# Mutating a nanobody against a bacterial VOC family protein

The target is a bacterial VOC family protein, or possibly one domain of it: MTHELDRVNHLAIPVSDIAKAVEWYAARFRCDVVYQDETWAMVRFENLKIAFVLPKQHAGHVAFEVDDLEAFGEVKTHRDGVRYVYLDDPFGNTVEVVPKE

The starting nanobody, numbered sequentially rather than by an antibody scheme: QVQLQESGGGLVQPGGSLRLSCAASGSITSANIVGWYRQAPGKQREPVAISPNGDSTDYAEPVKGRFTISRDNAQNKVYLQMNSLKPEDTAVYYCWLLRESTFRESWGQGTQVTVSS

Predicted complex (target, then binder):
Amino acid sequence: MTHELDRVNHLAIPVSDIAKAVEWYAARFRCDVVYQDETWAMVRFENLKIAFVLPKQHAGHVAFEVDDLEAFGEVKTHRDGVRYVYLDDPFGNTVEVVPKE
Amino acid sequence: QVQLQESGGGLVQPGGSLRLSCAASGSITSANIVGWYRQAPGKQREPVAISPNGDSTDYAEPVKGRFTISRDNAQNKVYLQMNSLKPEDTAVYYCWLLRESTFRESWGQGTQVTVSS
Repeated sequence: MTHELDRVNHLAIPVSDIAKAVEWYAARFRCDVVYQDETWAMVRFENLKIAFVLPKQHAGHVAFEVDDLEAFGEVKTHRDGVRYVYLDDPFGNTVEVVPKE
Repeated sequence: QVQLQESGGGLVQPGGSLRLSCAASGSITSANIVGWYRQAPGKQREPVAISPNGDSTDYAEPVKGRFTISRDNAQNKVYLQMNSLKPEDTAVYYCWLLRESTFRESWGQGTQVTVSS
């Protein structure tokens, strides 16, 4: 019997230079640069979105889509209206949960 | 999920102007990134104007100085003012919105702009 699996929403990778990160990845992988400015960028792959972020502004993290955010902790709201919870795993990595699309 | 619907396309002579409108079914906040893309027959969809929250707007080179993106967050509307239109501007124009916290994109259905004598 198969069961429904959870979806990873995106991965945020901390980098020291947004433009250089975009250049490095786009030169090596087939992806679309969806958005880029001096402080962050997003590239889209066939099956995953990867953001590049400045570590001073955002921690690197993996984000999952879940049905019940309250089950994971204190629900907060991003400036764009999307609800979220941040967690730390036992190894010090940041995890985010967000609503399904 | 934000639904986007474009309007204002049509047939216009070279040198003319059009104003495209995009209505969003949900709230647009200043933290959303908005934009317009276009796709000419037989070509890939390409960005025309991308406007992050803030002052900086990135226009495609062929439209710089002729096109202006704007938005009205209170009315959940995005606009593209197109002046000095040329036949090469002929395309389907798509409204686009990015929710940067989850990198979710929304696309409109498109509105045809035809620049022809």

All structures and binding effects described here are computed, not measured.

## T29L/E105P

What happens when T29L in CDR1 is paired with E105P in CDR3?

Computed binding goes down. In the parent, the best design so far, binder E105 rests against target V34 and forms a salt bridge with target R44, while binder T29 only grazes the target. Proline removes the charge and restricts the backbone, making E105P the likelier cause, though the candidate has no reliable pose to inspect.

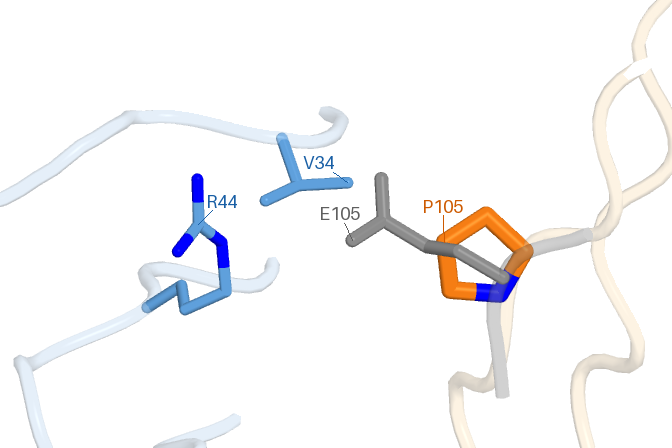
E105P beside target V34 and R44, with the old side chain gray, the new one orange and target residues blue. Only one of the repeated predictions is pictured each time, with dashes for its possible hydrogen bonds; the description keeps to bonds found in a majority of the models.

## R99K/E100P

How does CDR3 respond to R99K/E100P?

Predicted binding is about the same, so the parent stays. Binder P100 gives up the glutamate's hydrogen bonds to target W40 and D80 but still lies against both. Binder K99 settles onto target D80 and V82, which the arginine hardly touched. Added packing may offset the lost bonds.

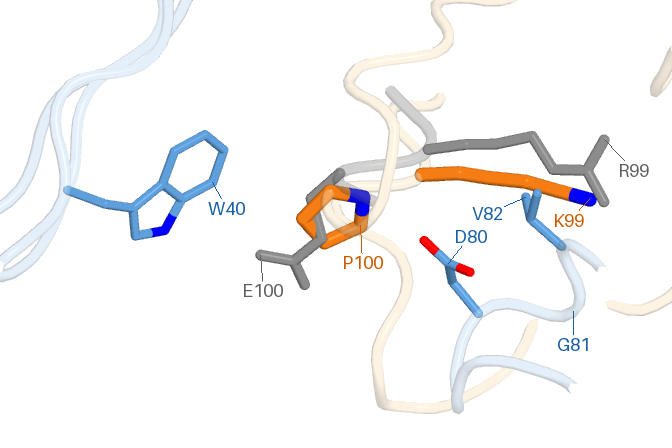
R99K/E100P with target W40, D80, G81 and V82.

## N53R/F103D

What follows from N53R in CDR2 together with F103D in CDR3?

The candidate comes out behind in the prediction and cannot be placed with confidence. Binder N53 has no lasting contact to lose, but F103 nestles among target H10, W40, M42, K49 and A51. Putting a short, charged aspartate into this largely nonpolar pocket probably sacrifices packing and carries a desolvation cost.

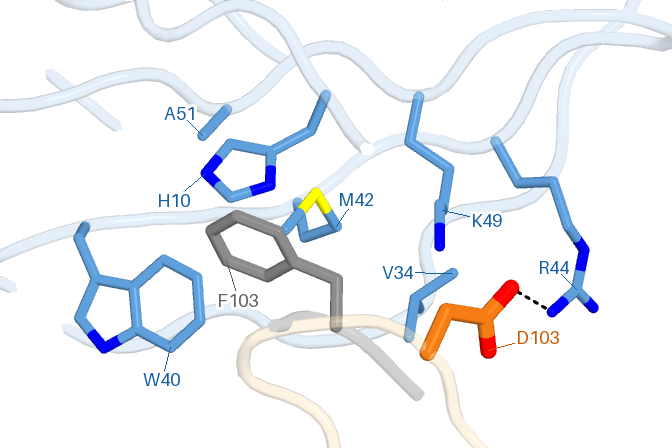
F103D among target H10, W40, M42, K49 and A51.

## A31K/L98M

Where does A31K/L98M, spanning CDR1 and CDR3, leave the design?

It is predicted to bind worse. In the parent, binder A31 sits against target loop residues R79 and D80, and binder L98 against target Y35 and M42. Flexible methionine may fit that patch less well than branched leucine, but with no dependable pose, its effect and the lysine's remain unresolved.

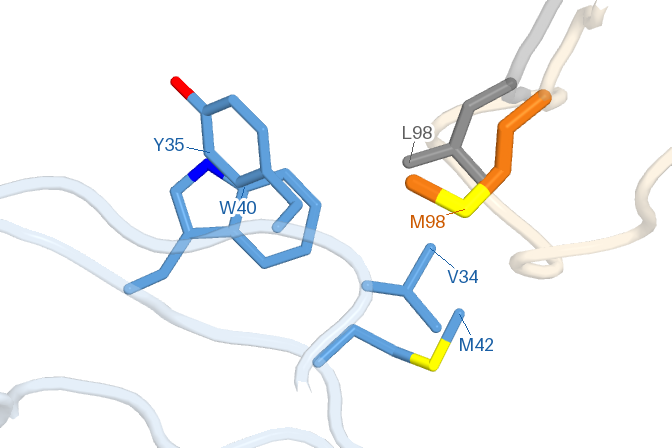
L98M with target V34, Y35, W40 and M42.

## A31R/S101P

What does A31R in CDR1 do alongside S101P in CDR3?

Computed binding holds roughly level, and the parent is kept. Binder R31 touches target R79, bringing like charges together. Binder P101 loses the serine's hydrogen bonds to target D80, but its neighbour T102 now bonds to that aspartate. The loop seems able to compensate by exchanging partners.

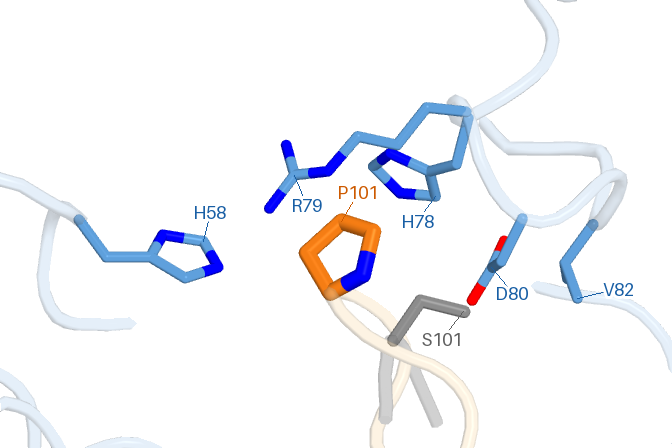
S101P near target H78, R79, D80 and V82.

## P52N/W96T

How does a candidate with P52N in CDR2 and W96T in CDR3 fare?

It falls behind in the prediction, with no trustworthy pose. The parent's P52 lies on target Y35 and its W96 on target V34. Both replacements are more polar, and threonine is much smaller than tryptophan, so poorer coverage of these hydrophobic strand residues is a plausible explanation.

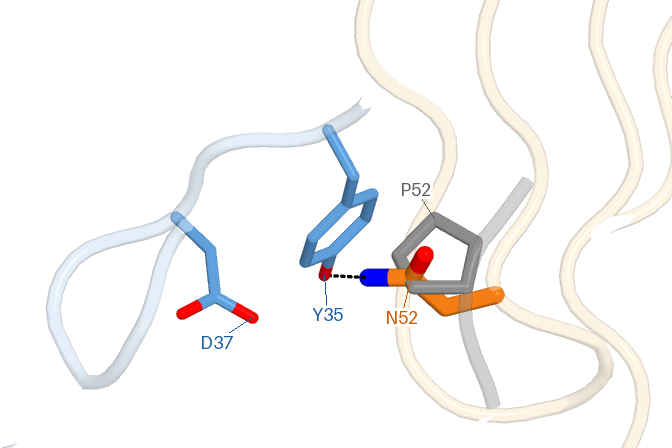
P52N beside target Y35 and D37.

## A31S/R99N

What is the effect of A31S/R99N, in CDR1 and CDR3?

Computed binding goes up, and this candidate becomes the parent. Where binder R99 only skimmed the target loop, N99 presses against target D80 and hydrogen-bonds to it, which may explain the gain. Binder S31 touches the loop less than alanine did, and binder S101 loses its bonds to target D80, so those appear dispensable here.

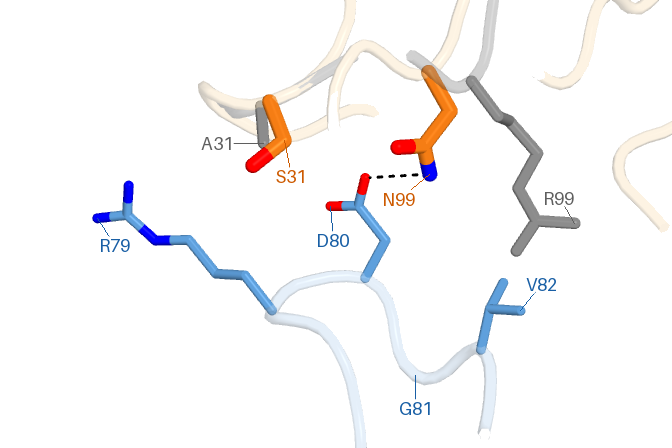
A31S/R99N with target R79, D80, G81 and V82.

## N99R/F103L

What if CDR3 takes N99R/F103L, returning arginine to position 99?

This pair comes out ahead in the prediction. Binder L103 keeps the phenylalanine's contacts with target H10, W40, M42 and A51 and its backbone hydrogen bond to target K49, while adding packing against that lysine. Binder R99 bonds to the backbone of target D80. The pocket apparently needs no aromatic ring, although neither mutation can be credited alone. The new parent differs from the start by A31S/F103L.

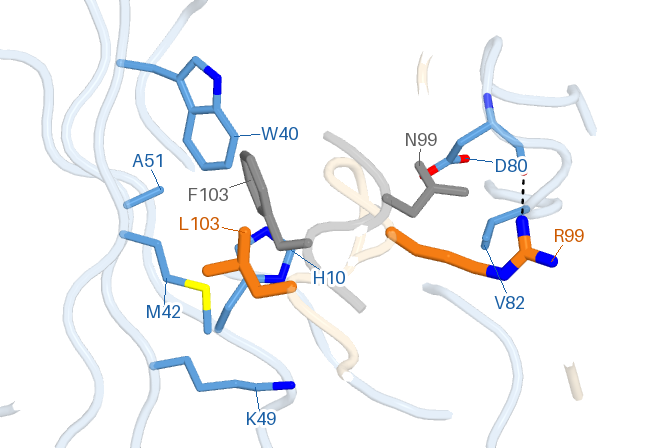
N99R/F103L with target H10, W40, M42, K49, A51 and D80.

## S31T/L103T

How do two threonines, S31T/L103T, compare with the parent?

They are predicted to bind worse. Binder T103 no longer reaches target W40 or A51, and binder T102 loses its backbone hydrogen bond to target K49. Threonine is probably too small and polar for the pocket. New interactions, including a bond from binder T31 to the backbone of target D80, do not seem to make up the difference.

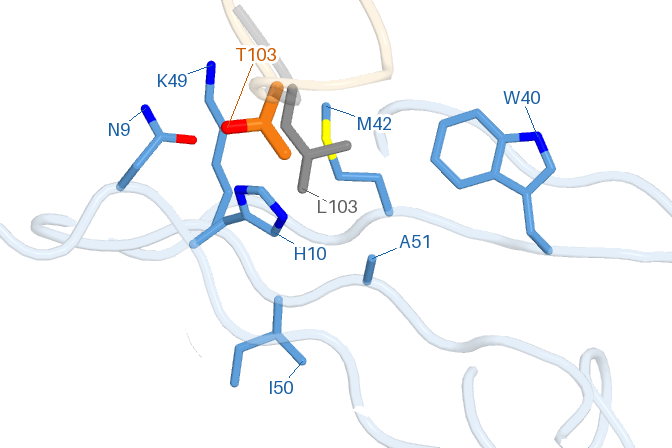
L103T among target H10, W40, M42, K49 and A51.

## R99E/L103N

What comes of R99E/L103N in CDR3?

Computed binding drops sharply, and no convincing pose emerges. Glutamate at binder 99 cannot donate a side-chain hydrogen bond as arginine can, and would bring negative charge near target D80. Asparagine at binder 103 is close to leucine in size but polar, which suggests that size alone does not satisfy the pocket. Either mutation could contribute.

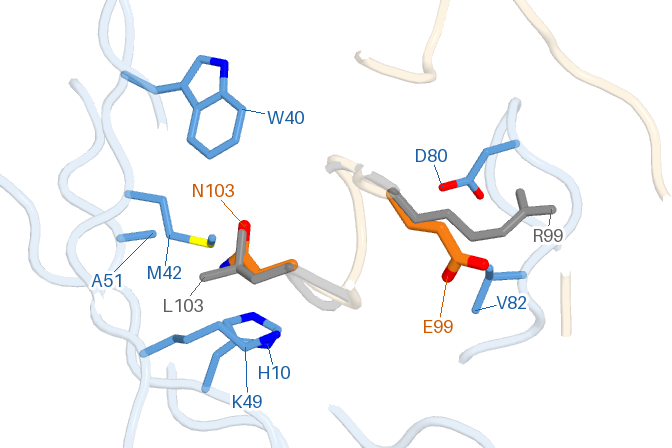
R99E/L103N with target H10, W40, M42, K49 and D80.

## E100R/L103F

Which way does E100R/L103F move the prediction?

The candidate lands far behind. Binder R100 still touches target W40 but lacks the glutamate's backbone hydrogen bond to target D80. Binder S101 and T102 also lose their bonds to target D80 and K49, respectively. Since phenylalanine occupied the pocket in earlier parents, the charge reversal is the stronger suspect, perhaps unsettling this stretch of CDR3.

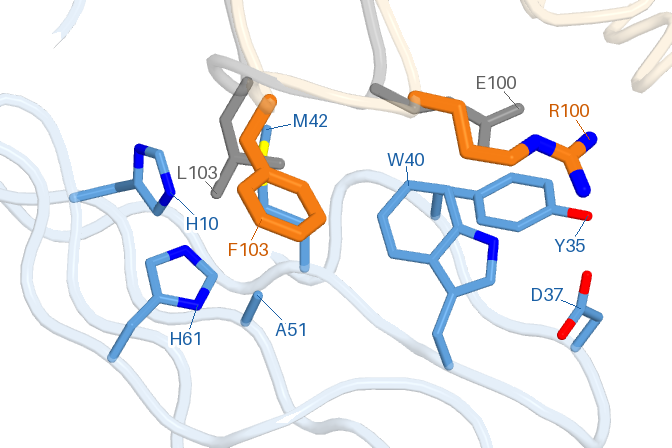
E100R/L103F with target H10, Y35, W40, M42 and A51.

## I50T/E105P

What results when I50T in CDR2 accompanies E105P?

Predicted binding is much worse, and the pose is uncertain. The parent's I50 covers target Y35, while its E105 touches target M42 and pairs with target R44. The mutations would thus trim a hydrophobic contact and remove a salt bridge. E105P has now featured in two losses, though never by itself.

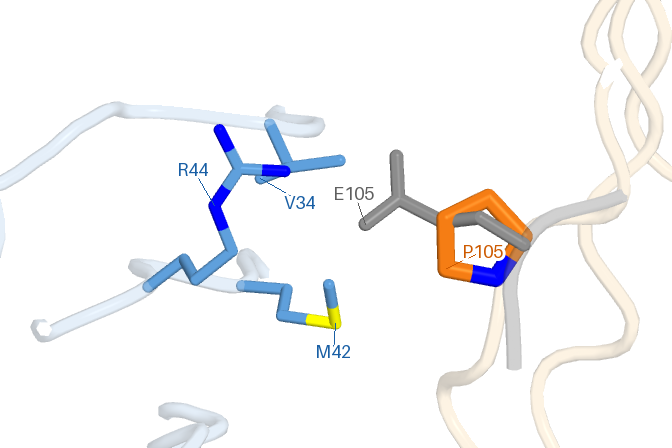
E105P beside target V34, M42 and R44.

## I33S/E100N

How does the design take I33S in CDR1 with E100N in CDR3?

Computed binding falls steeply, leaving no reliable placement. In the parent, binder I33 lies against target Y35 and W40, and binder E100 also meets W40. A small, polar serine would probably leave those rings poorly covered, while the cost of neutralizing position 100 cannot be separated out.

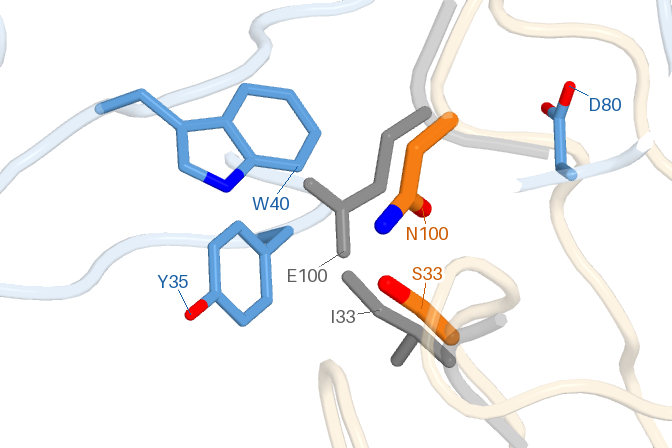
I33S/E100N with target Y35, W40 and D80.

## R99N/E100K

What happens when R99N/E100K shifts a positive charge one place along CDR3?

The candidate is predicted to bind worse. Binder N99 hydrogen-bonds to target D80, and binder K100 lies along target Y35 and W40. However, the backbone bonds from binder S101 to target D80 and from binder T102 to target K49 disappear. The resemblance to the E100R candidate suggests that a long, positive side chain here disturbs the loop.

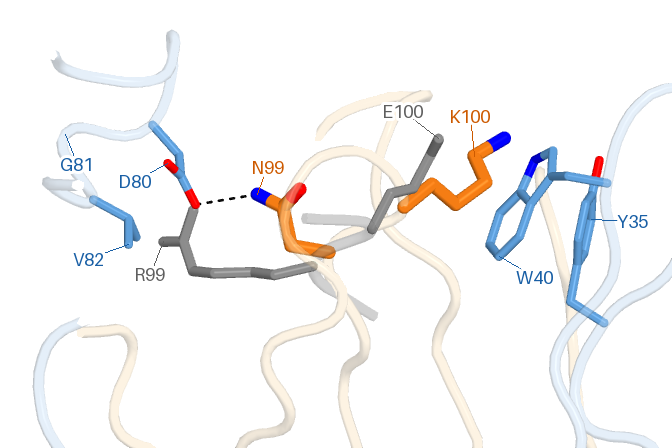
R99N/E100K with target Y35, W40, D80 and V82.

## T29S/P52L/E100R/S101G

What does T29S/P52L/E100R/S101G, involving all three CDRs, do?

It comes out far behind in the prediction and yields no credible pose. Binder T29 is peripheral, but in the parent P52 meets target Y35, E100 meets target W40, and S101 bonds to target D80. Arginine at 100 is again suspect, and glycine may loosen CDR3, but four simultaneous mutations leave the cause open.

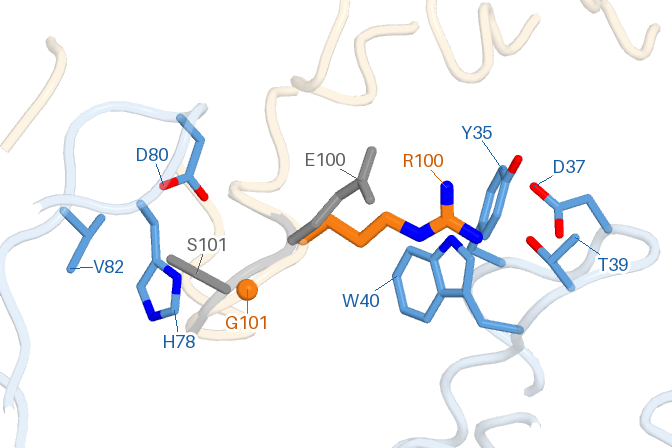
E100R/S101G laid onto the parent's pose, with target Y35, W40, H78 and D80.

## S31E/R99N

Where does S31E/R99N stand against the parent?

Computed binding goes down. Binder E31 bonds to the backbone of target R79 and binder N99 to target D80, while binder E100 and S101 lose their bonds to D80. R99N was earlier part of a gain, so E31 may be at fault, perhaps through its charge near the target aspartate. The background differs too, which makes that reading tentative.

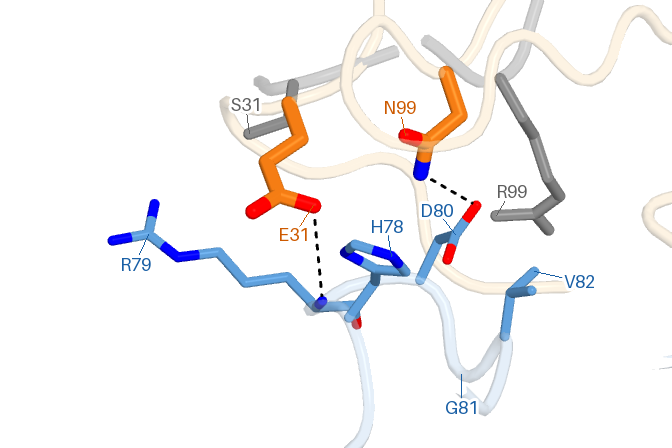
S31E/R99N along the target segment from H78 to V82.

## T29V/S31T/N53S/D55G

How does T29V/S31T/N53S/D55G, in CDR1 and CDR2, turn out?

It is predicted to bind better, and all four mutations carry forward. The contacts do not explain why. Binder positions 53 and 55 have no persistent target contact before or after, V29 has none either, and T31 only brushes target R79 and D80, where serine sat more closely. Binder R99 even loses its bond to the target backbone.

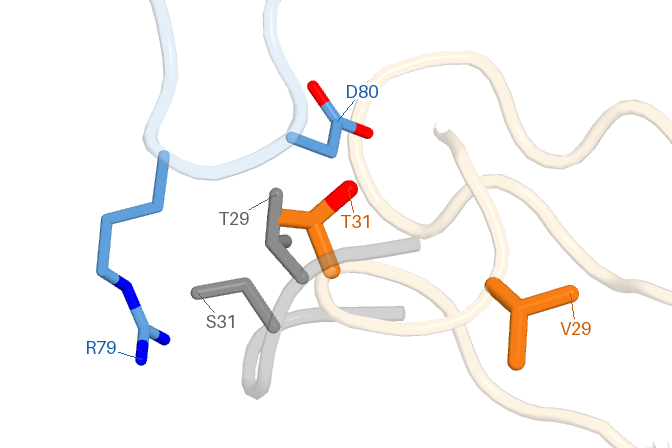
T29V/S31T near target R79 and D80.

## I28V/G54R

What is the effect of I28V in CDR1 with G54R in CDR2?

The candidate comes out ahead in the prediction and is kept. Binder position 28 makes no steady contact in either form. Unlike glycine, binder R54 reaches target R79, and binder R99 regains its bond to the backbone of target D80. Arginines can stack despite their like charges, so the added packing may outweigh the repulsion.

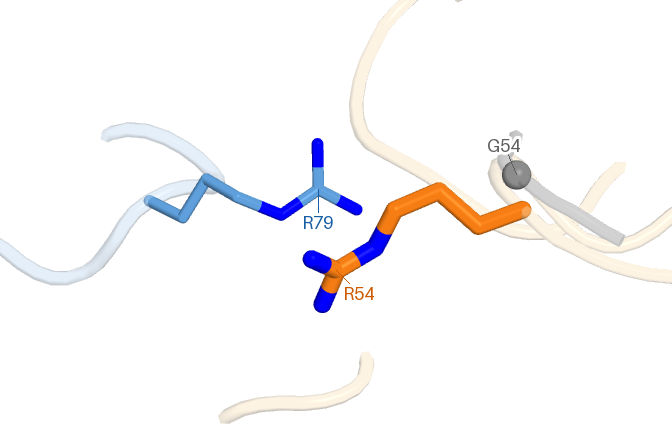
G54R beside target R79.

## I28V/T29V/A31T/N53S/G54R/D55G/F103L

These accumulated mutations give the best design overall, which has a confidently modelled interface and is predicted to bind far better than the start: QVQLQESGGGLVQPGGSLRLSCAASGSVVSTNIVGWYRQAPGKQREPVAISPSRGSTDYAEPVKGRFTISRDNAQNKVYLQMNSLKPEDTAVYYCWLLRESTLRESWGQGTQVTVSS

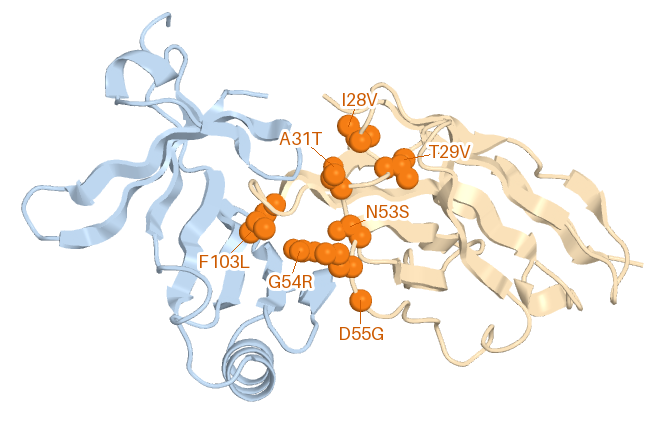
The whole final complex, with the target pale blue, the binder pale orange and side chains that differ from the start as orange spheres.

## What this target wants from a binder

The predictions favor an interface built around CDR3, with a sizeable hydrophobic side chain at binder 103 in the pocket of target H10, W40, M42, K49 and A51. The best design uses leucine, and phenylalanine also fits, whereas every candidate with aspartate, asparagine or threonine there falls behind. Backbone hydrogen bonds from binder 102 and 103 to target K49 appear worth preserving.

Around that pocket, the predictions favor nonpolar cover: binder I33, I50 and P52 on target Y35, binder W96 on target V34, and binder L98 on target M42. Complementary charges accompany it, with binder E105 paired to target R44 and binder R104, which is never varied, to target E65 and E101.

The target loop at R79 and D80 accepts more variety. Favored designs offer it a small, neutral residue at binder 31, a hydrogen-bond donor such as arginine or asparagine at 99, and serine at 101. In the best design, binder S53 and R54 also engage target R79.

The predictions argue against positive charge at binder 100, negative charge at 31 or 99, proline at 105, and polar replacements for the hydrophobic contacts. Because every candidate carries several mutations, these preferences are inferences, firmest where different combinations agree.